Antibody replacements against a bacterial DUF721 domain-containing protein

Target sequence: MKKIGQIIKNKNPFGGKTVLDEKTVFYIFAKVIQEEFGKQGNANLSPDFYKNGKIFVKTESSNWANELWLNRQKIIREINKELGMEEVKEIKLSK

Starting antibody Fv, numbered sequentially along each chain: VH: QVQLVQSGAEVKKPGASVKVSCKAFGYTFTDFYIHWVRQAPGQGLEWVGWIATEVDVTNYAQKFQGRVTMTRDTSISTAYMELSRLRSDDTAVYYCARRIGLRTGFDIWGQGTMVTVSS VL: DIQMTQSPSSVSASVGDRVTIACRASESISDRLNWYQQRPGKAPQLLIYAASKLQSGVPSRFSGSGSGTDFTLTINSLQPEDFATYYCQQSNILPTTFGGGTKLEIK

This is the structural model for those sequences.
Amino acid sequence: MKKIGQIIKNKNPFGGKTVLDEKTVFYIFAKVIQEEFGKQGNANLSPDFYKNGKIFVKTESSNWANELWLNRQKIIREINKELGMEEVKEIKLSK
Amino acid sequence: QVQLVQSGAEVKKPGASVKVSCKAFGYTFTDFYIHWVRQAPGQGLEWVGWIATEVDVTNYAQKFQGRVTMTRDTSISTAYMELSRLRSDDTAVYYCARRIGLRTGFDIWGQGTMVTVSS
Amino acid sequence: DIQMTQSPSSVSASVGDRVTIACRASESISDRLNWYQQRPGKAPQLLIYAASKLQSGVPSRFSGSGSGTDFTLTINSLQPEDFATYYCQQSNILPTTFGGGTKLEIK
Repeated sequence: MKKIGQIIKNKNPFGGKTVLDEKTVFYIFAKVIQEEFGKQGNANLSPDFYKNGKIFVKTESSNWANELWLNRQKIIREINKELGMEEVKEIKLSK
Repeated sequence: QVQLVQSGAEVKKPGASVKVSCKAFGYTFTDFYIHWVRQAPGQGLEWVGWIATEVDVTNYAQKFQGRVTMTRDTSISTAYMELSRLRSDDTAVYYCARRIGLRTGFDIWGQGTMVTVSS
Repeated sequence: DIQMTQSPSSVSASVGDRVTIACRASESISDRLNWYQQRPGKAPQLLIYAASKLQSGVPSRFSGSGSGTDFTLTINSLQPEDFATYYCQQSNILPTTFGGGTKLEIK
């Protein structure tokens, strides 16, 4: 992403973006995961895509899938604190 | 050495706009957010907003919504803050700052840019 | 928004004194409290993060404590270079907010 013009830059009635950029969500997700679970968490929990307030996460580890689900509400809250708004609603496992 | 270097002081009339630059040295610019904080003469610190540097996504304090625009040019490791429809109470030193982590403060600050708004 | 209340607004002290500065948040911010030193005409400099952790290069005479809503910055054995204004900042939720500052003056 070298050019500013390739990011969603629409002006809505409130002067901001109407759709949260997937790369921003993934960046914040990775930061929160590192704070919660360390580098092992980042190595095993990969954000796959973001749609309609839902972050879809890949993992090959049933243990890490369980850790994510047990902590998902805390992780959602921490992401939204970094955003300053209630944008992320759910975390799901992708298949 | 790690540092943030800002553009020089500005004198503006009410209703004008100002654009302040913040150039990063000594670290990978796209690894960290740039925050903007201002300080009116003799007053405390007030957060204006942040811009994600890898992607062009911003978050502005409610007070500045509709008047502030933050941008960046990753090819020259530079962030910008533009404030429009200036008022006398926008007179302040404007700082850019880097945040090193979610549980940490702002570890590197620019030297500040004095913006004076007077008729 | 979280209001940060700092006290005292100013304090006069002598070299070698122990100085304590208080910061109170209007709601719990757990340990997400930072302290800054600002000398006249200079940008703020980070002293303490996560309530009690010393930033690299900061002298050990600075210490922070507290959790939740009540926090303290302590300077043990005050030095001439410590005369500055000190600010607390909550980094728990945006908008990040700062205390009103405490000016430390030499007696």

Every structure and outcome here reflects a computer model's view of the interface, not a laboratory measurement.

1. What does light I93Y do to the starting design? Prediction: The modelled interaction gets weaker. Neither version of this CDR-L3 position gives a reliable placement on the target, so contacts cannot explain the difference. The starting design remains the baseline.

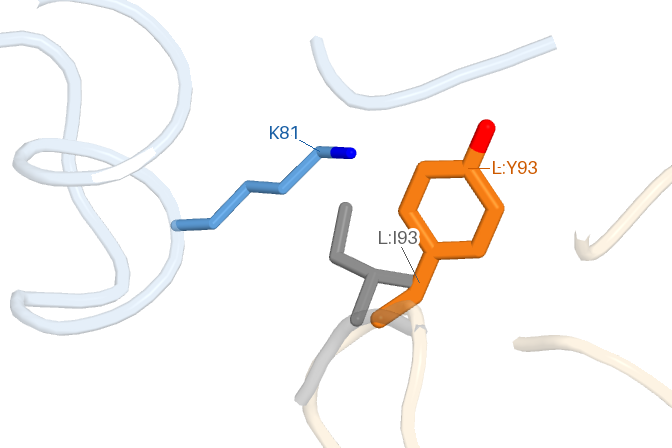
Light I93Y near target K81, with the old binder overlaid on the new pose, the old side chain gray, the new one orange and target residues blue. In every panel, a dashed line is a polar contact in that particular model; the text follows the consensus of the predictions, so the two can differ.

2. How does light L94I fare? Prediction: It is computed to be favorable and becomes the baseline. The antibody now has a credible pose, with light I94 making a backbone-to-backbone hydrogen bond to target K81 and resting against target E82 and G84. Isoleucine branches closer to the backbone than leucine, which may help shape CDR-L3 for this pairing.

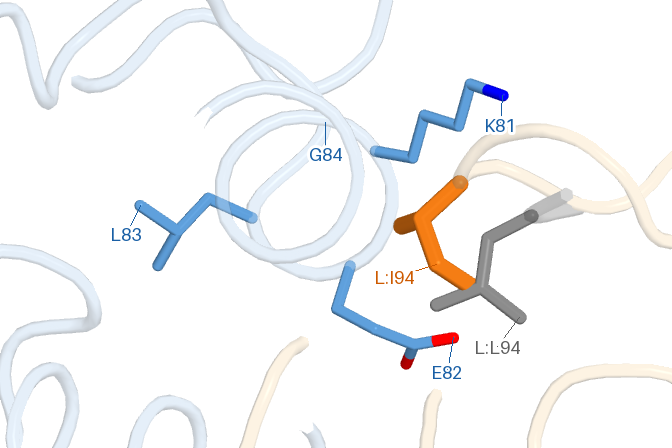
Light L94I beside target K81, E82, L83 and G84.

3. What follows from light P95Q? Prediction: Binding is expected to weaken sharply, so the proline stays. Light P95 has no lasting contact with the target, yet the mutant cannot be placed reliably. The rigid proline ring may hold the neighboring light I94 in position.

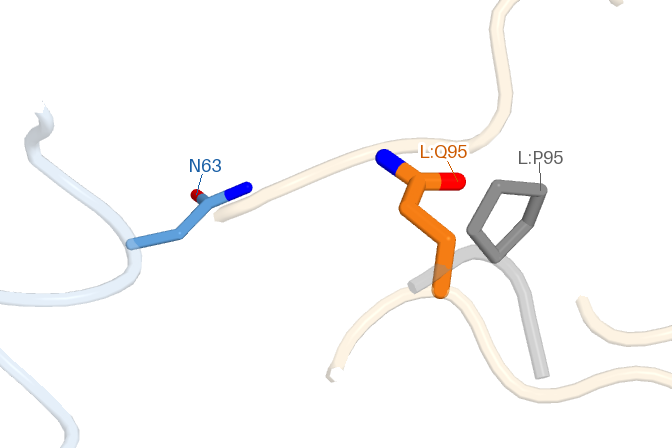
Light P95Q near target N63, with the old binder overlaid on the new pose.

4. What is the effect of heavy R103A + light N92D? Prediction: The pair is predicted to stabilize the complex, and both replacements carry forward. Heavy A103 gives up the arginine's salt bridge to target E78. Light D92 still lies against target K81 but exchanges a hydrogen bond for a salt bridge, a natural match for lysine. The pose shifts, and heavy W50 gains a hydrogen bond to target E82. Neither replacement can be credited alone.

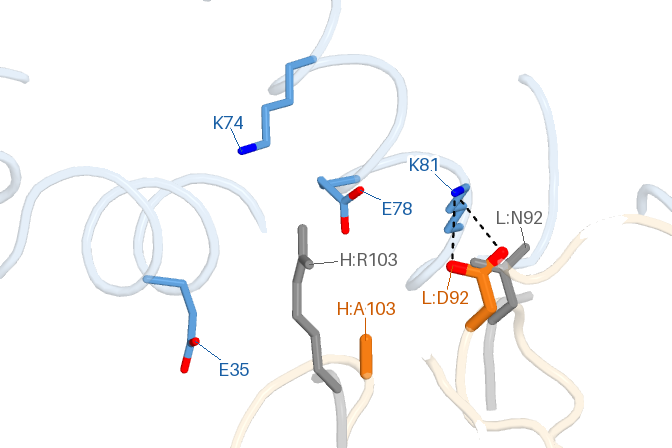
Heavy R103A + light N92D with target E35, K74, E78 and K81.

5. What happens with heavy A52P? Prediction: It is computed to be highly unfavorable and is dropped. Heavy A52 in CDR-H2 nestles against target Y27, whereas the mutant has no dependable pose. Proline may distort the loop or crowd the tyrosine ring.

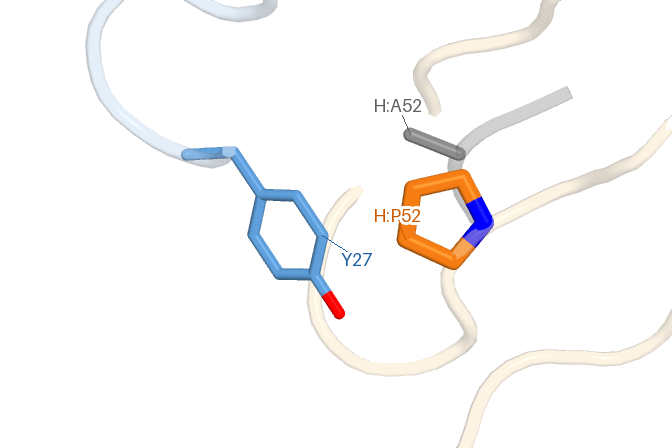
Heavy A52P beside target Y27.

6. How does the complex respond to heavy Y33E? Prediction: The modelled interaction gets much stronger, making this mutant the baseline. The CDR-H1 tyrosine leans on target Y27 and K31. Glutamate leaves K31 but keeps touching Y27 and hydrogen-bonds to it, while a shift in pose brings heavy W50 against the same ring. A closer fit around Y27 may outweigh the like charge of nearby target E82.

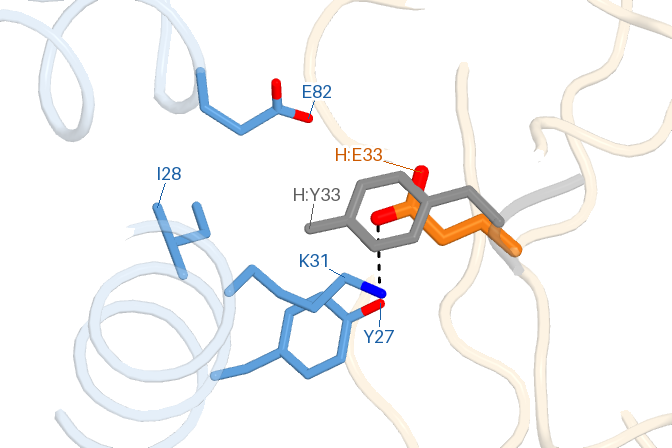
Heavy Y33E among target Y27, I28, K31 and E82.

7. What comes of heavy V55Y + light R32Y? Prediction: Together they are predicted to diminish binding greatly, and neither is kept. Heavy Y55 meets target Y27 as valine does, but the pose moves and light Y32 loses the arginine's salt bridge to target E78. That loss may count for more than removing a positive charge near target K81, though the two replacements are not separated.

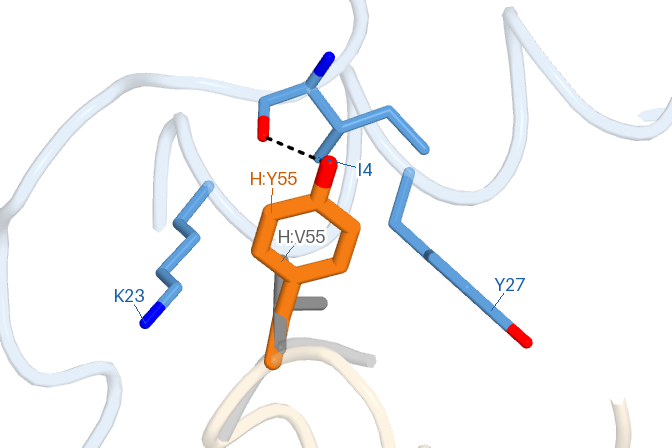
Heavy V55Y near target I4, K23 and Y27, with the old binder overlaid on the new pose.

8. How does heavy V57N + heavy N59V compare with the baseline? Prediction: The complex is predicted to be strongly destabilized, so the baseline stands. Heavy N57 gains hydrogen bonds to target T24 and the K23 backbone but loses valine's contact with Y27. Heavy V59 only grazes target T24, and its side chain cannot make asparagine's hydrogen bonds to the backbone of target E82 and L83. Either loss could be responsible.

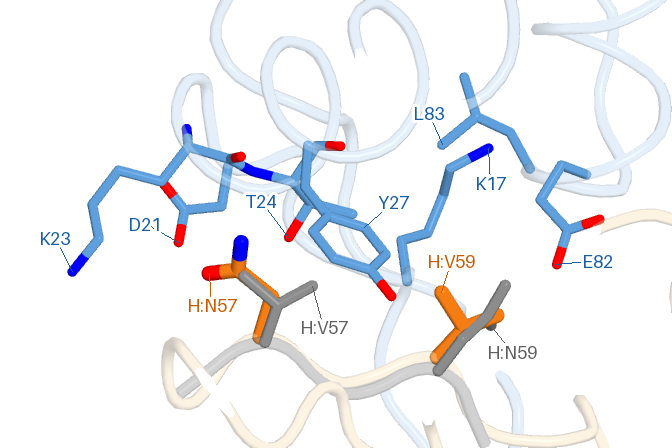
Heavy V57N + heavy N59V with target residues including K23, T24, Y27, E82 and L83.

9. What does heavy D56L do? Prediction: Computed binding is essentially unchanged, and the aspartate stays. Heavy D56 merely brushes target K23. In a shifted pose, leucine hydrogen-bonds to that lysine through its backbone, which suggests that neither side chain contributes much.

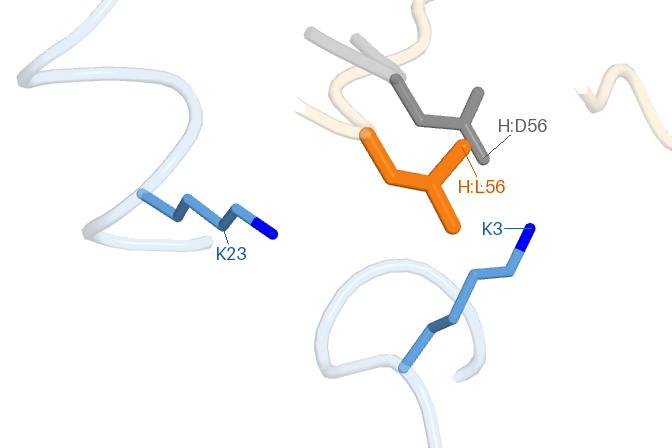
Heavy D56L near target K3 and K23.

10. What about heavy V55L? Prediction: The modelled interaction holds about level, and the baseline keeps valine. The longer leucine retains contact with target Y27 and also reaches target K23. Either aliphatic side chain seems adequate here, with no evident benefit from the extra reach.

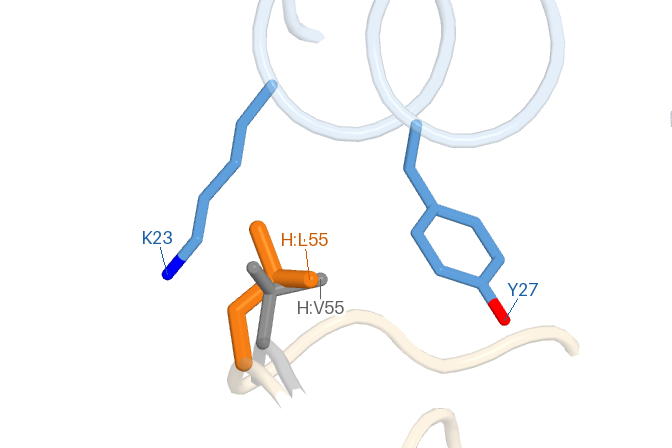
Heavy V55L beside target K23 and Y27, with the old binder overlaid on the new pose.

11. Where does heavy E33M + heavy A52I lead? Prediction: This mutant is computed to be very unfavorable and is set aside. Both baseline residues touch target Y27, and replacing them leaves no trustworthy pose. Methionine is a poor substitute for glutamate as a hydrogen-bond acceptor, and isoleucine may be too bulky for the alanine's space, but their separate effects are unknown.

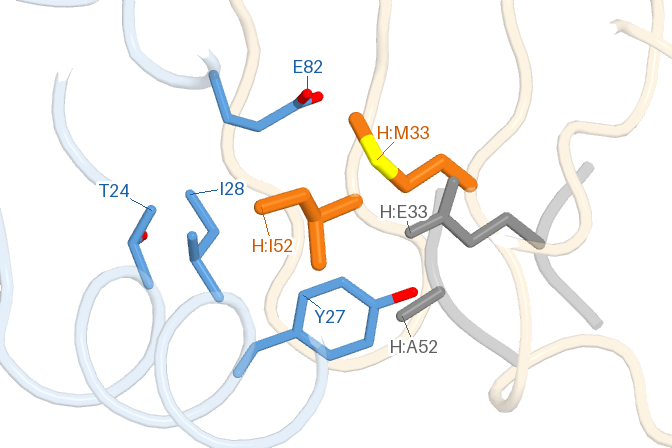
Heavy E33M + heavy A52I with target T24, Y27, I28 and E82.

12. What results from heavy R99K + light D92N? Prediction: The pair is predicted to weaken binding and is not adopted. Despite its positive charge, heavy K99 does not keep the salt bridge to target E82, while light N92 touches target K81 without a charge pairing. The pose also shifts, and heavy E33 no longer presses on target Y27. Both lost bridges plausibly contribute.

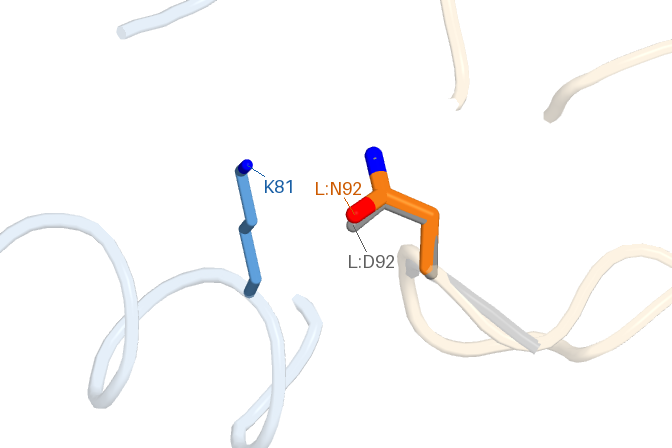
Light D92N beside target K81, with the old binder overlaid on the new pose.

13. How does light R32S + light I94R turn out? Prediction: The modelled interaction gets far weaker, leaving the baseline as it is. Light R94 keeps the backbone hydrogen bond to target K81 and adds a salt bridge to target E82, but loses touch with G84. Light S32 forfeits the bridge to target E78, and the pose changes. The new charge pair apparently cannot make up for the combined losses.

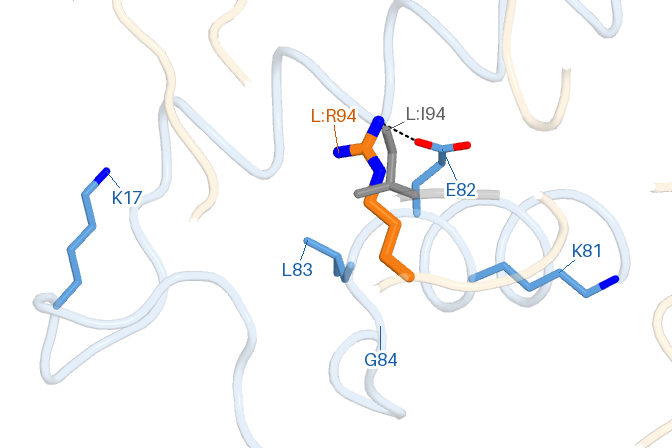
Light I94R with target K17, K81, E82, L83 and G84.

14. What is the outcome of heavy E33K? Prediction: It is predicted to diminish binding, so glutamate remains. Lysine stays against target Y27 and forms a salt bridge with target E82, while heavy E54 gains one with target K31. However, the hydrogen bond to Y27 disappears. Tyrosine at heavy 33 also lacks that bond, suggesting that it matters more here than matching charges.

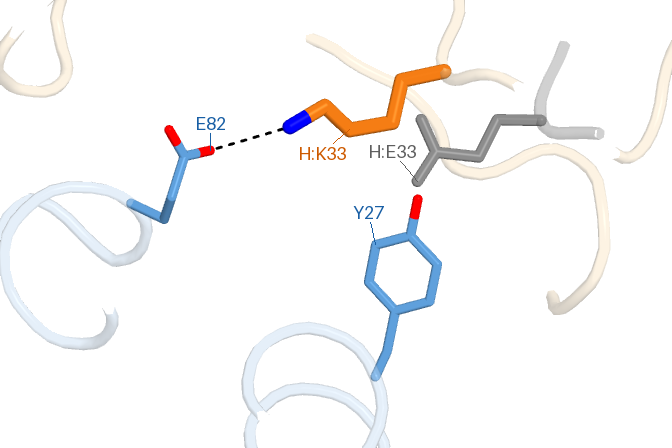
Heavy E33K with target Y27 and E82.

15. How does heavy R99L affect the complex? Prediction: It is predicted to destabilize it severely and is discarded. Leucine loses the CDR-H3 salt bridge to target E82 and finds no steady contact in return. Since lysine also misses this bridge in mutant 12, arginine's reach and broad guanidinium group probably matter along with its charge.

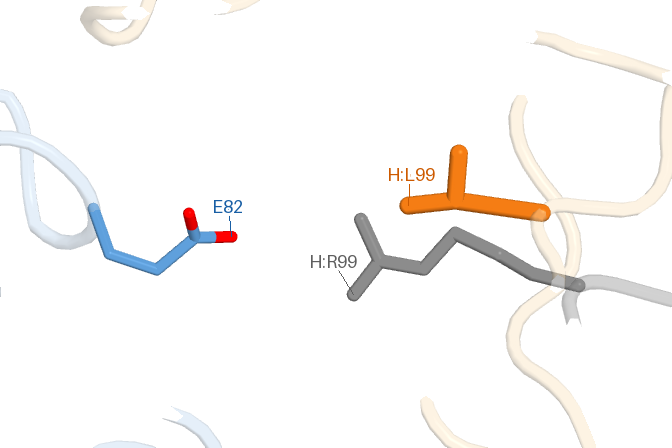
Heavy R99L near target E82.

16. What changes with heavy V57L? Prediction: Modelled binding weakens markedly, and valine is retained. Leucine still meets target T24 and Y27 but loses K23, and heavy E33 stops packing against Y27. Together with the asparagine in mutant 8, this suggests a site suited to valine's compact, nonpolar shape.

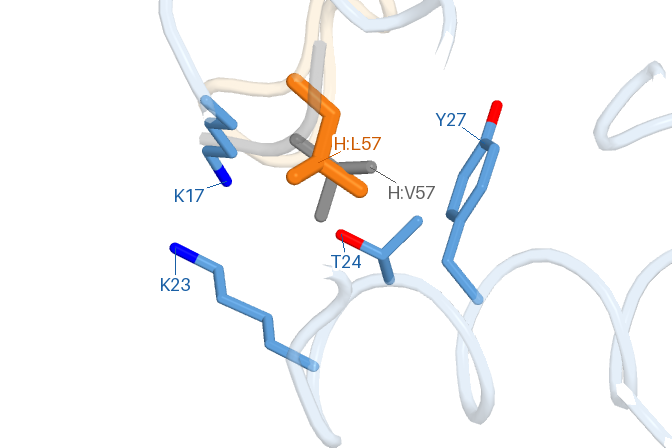
Heavy V57L among target K17, K23, T24 and Y27.

17. What does heavy E33Y + light D92N produce? Prediction: The combination is computed to be strongly unfavorable, and the baseline is kept. Heavy Y33 regains target K31 but lacks the hydrogen bond to target Y27, and heavy W50 leaves that ring as the pose shifts. Light N92 offers target K81 a hydrogen bond in place of a salt bridge. Mutant 6 suggests that heavy 33 explains much of the decline, while the share of light 92 is uncertain.

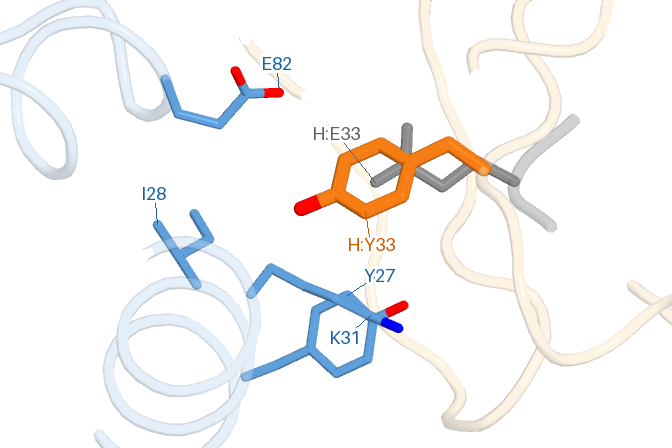
Heavy E33Y among target Y27, I28, K31 and E82.

The best design overall is mutant 6, carrying heavy Y33E + heavy R103A + light N92D + light L94I. Its modelled interaction is much stronger than that of the starting design, although the interface is predicted with only moderate confidence.

Final sequence: VH: QVQLVQSGAEVKKPGASVKVSCKAFGYTFTDFEIHWVRQAPGQGLEWVGWIATEVDVTNYAQKFQGRVTMTRDTSISTAYMELSRLRSDDTAVYYCARRIGLATGFDIWGQGTMVTVSS VL: DIQMTQSPSSVSASVGDRVTIACRASESISDRLNWYQQRPGKAPQLLIYAASKLQSGVPSRFSGSGSGTDFTLTINSLQPEDFATYYCQQSDIIPTTFGGGTKLEIK

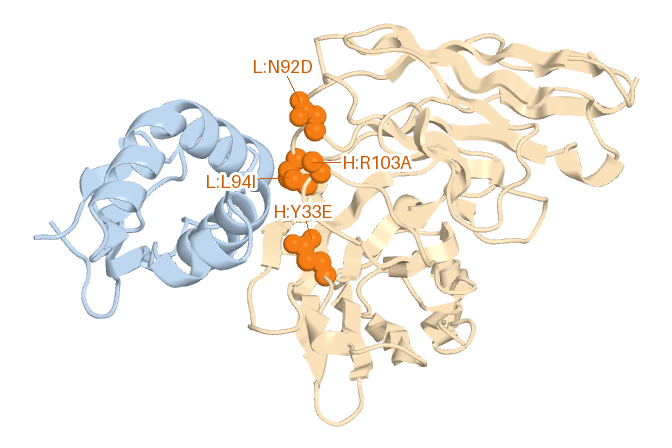
The whole final complex, with the target pale blue, the binder pale orange and side chains that differ from the start as orange spheres.

The predictions favor a binder that grips two areas of this target. The first centers on target Y27, which is surrounded by heavy E33, W50, A52, V55 and V57. The preferred side chains are a hydrogen-bonding glutamate at heavy 33, a compact valine at heavy 57 and probably a small residue at heavy 52. Heavy 55 and 56 each tolerate leucine.

The second area runs from target E78 to G84. Here the predictions favor arginine at heavy 99 for target E82 and isoleucine at light 94 for the backbone pairing with target K81, with proline next to it at light 95. Evidence from paired replacements also supports light R32 for target E78, light D92 for target K81 and heavy N59 for the backbone of target E82 and L83.

The predictions argue against proline at heavy 52, extra bulk at heavy 57, tyrosine or lysine at heavy 33, and removing heavy R99 or light P95. They also caution against adding a salt bridge at the expense of existing hydrogen bonds and close packing.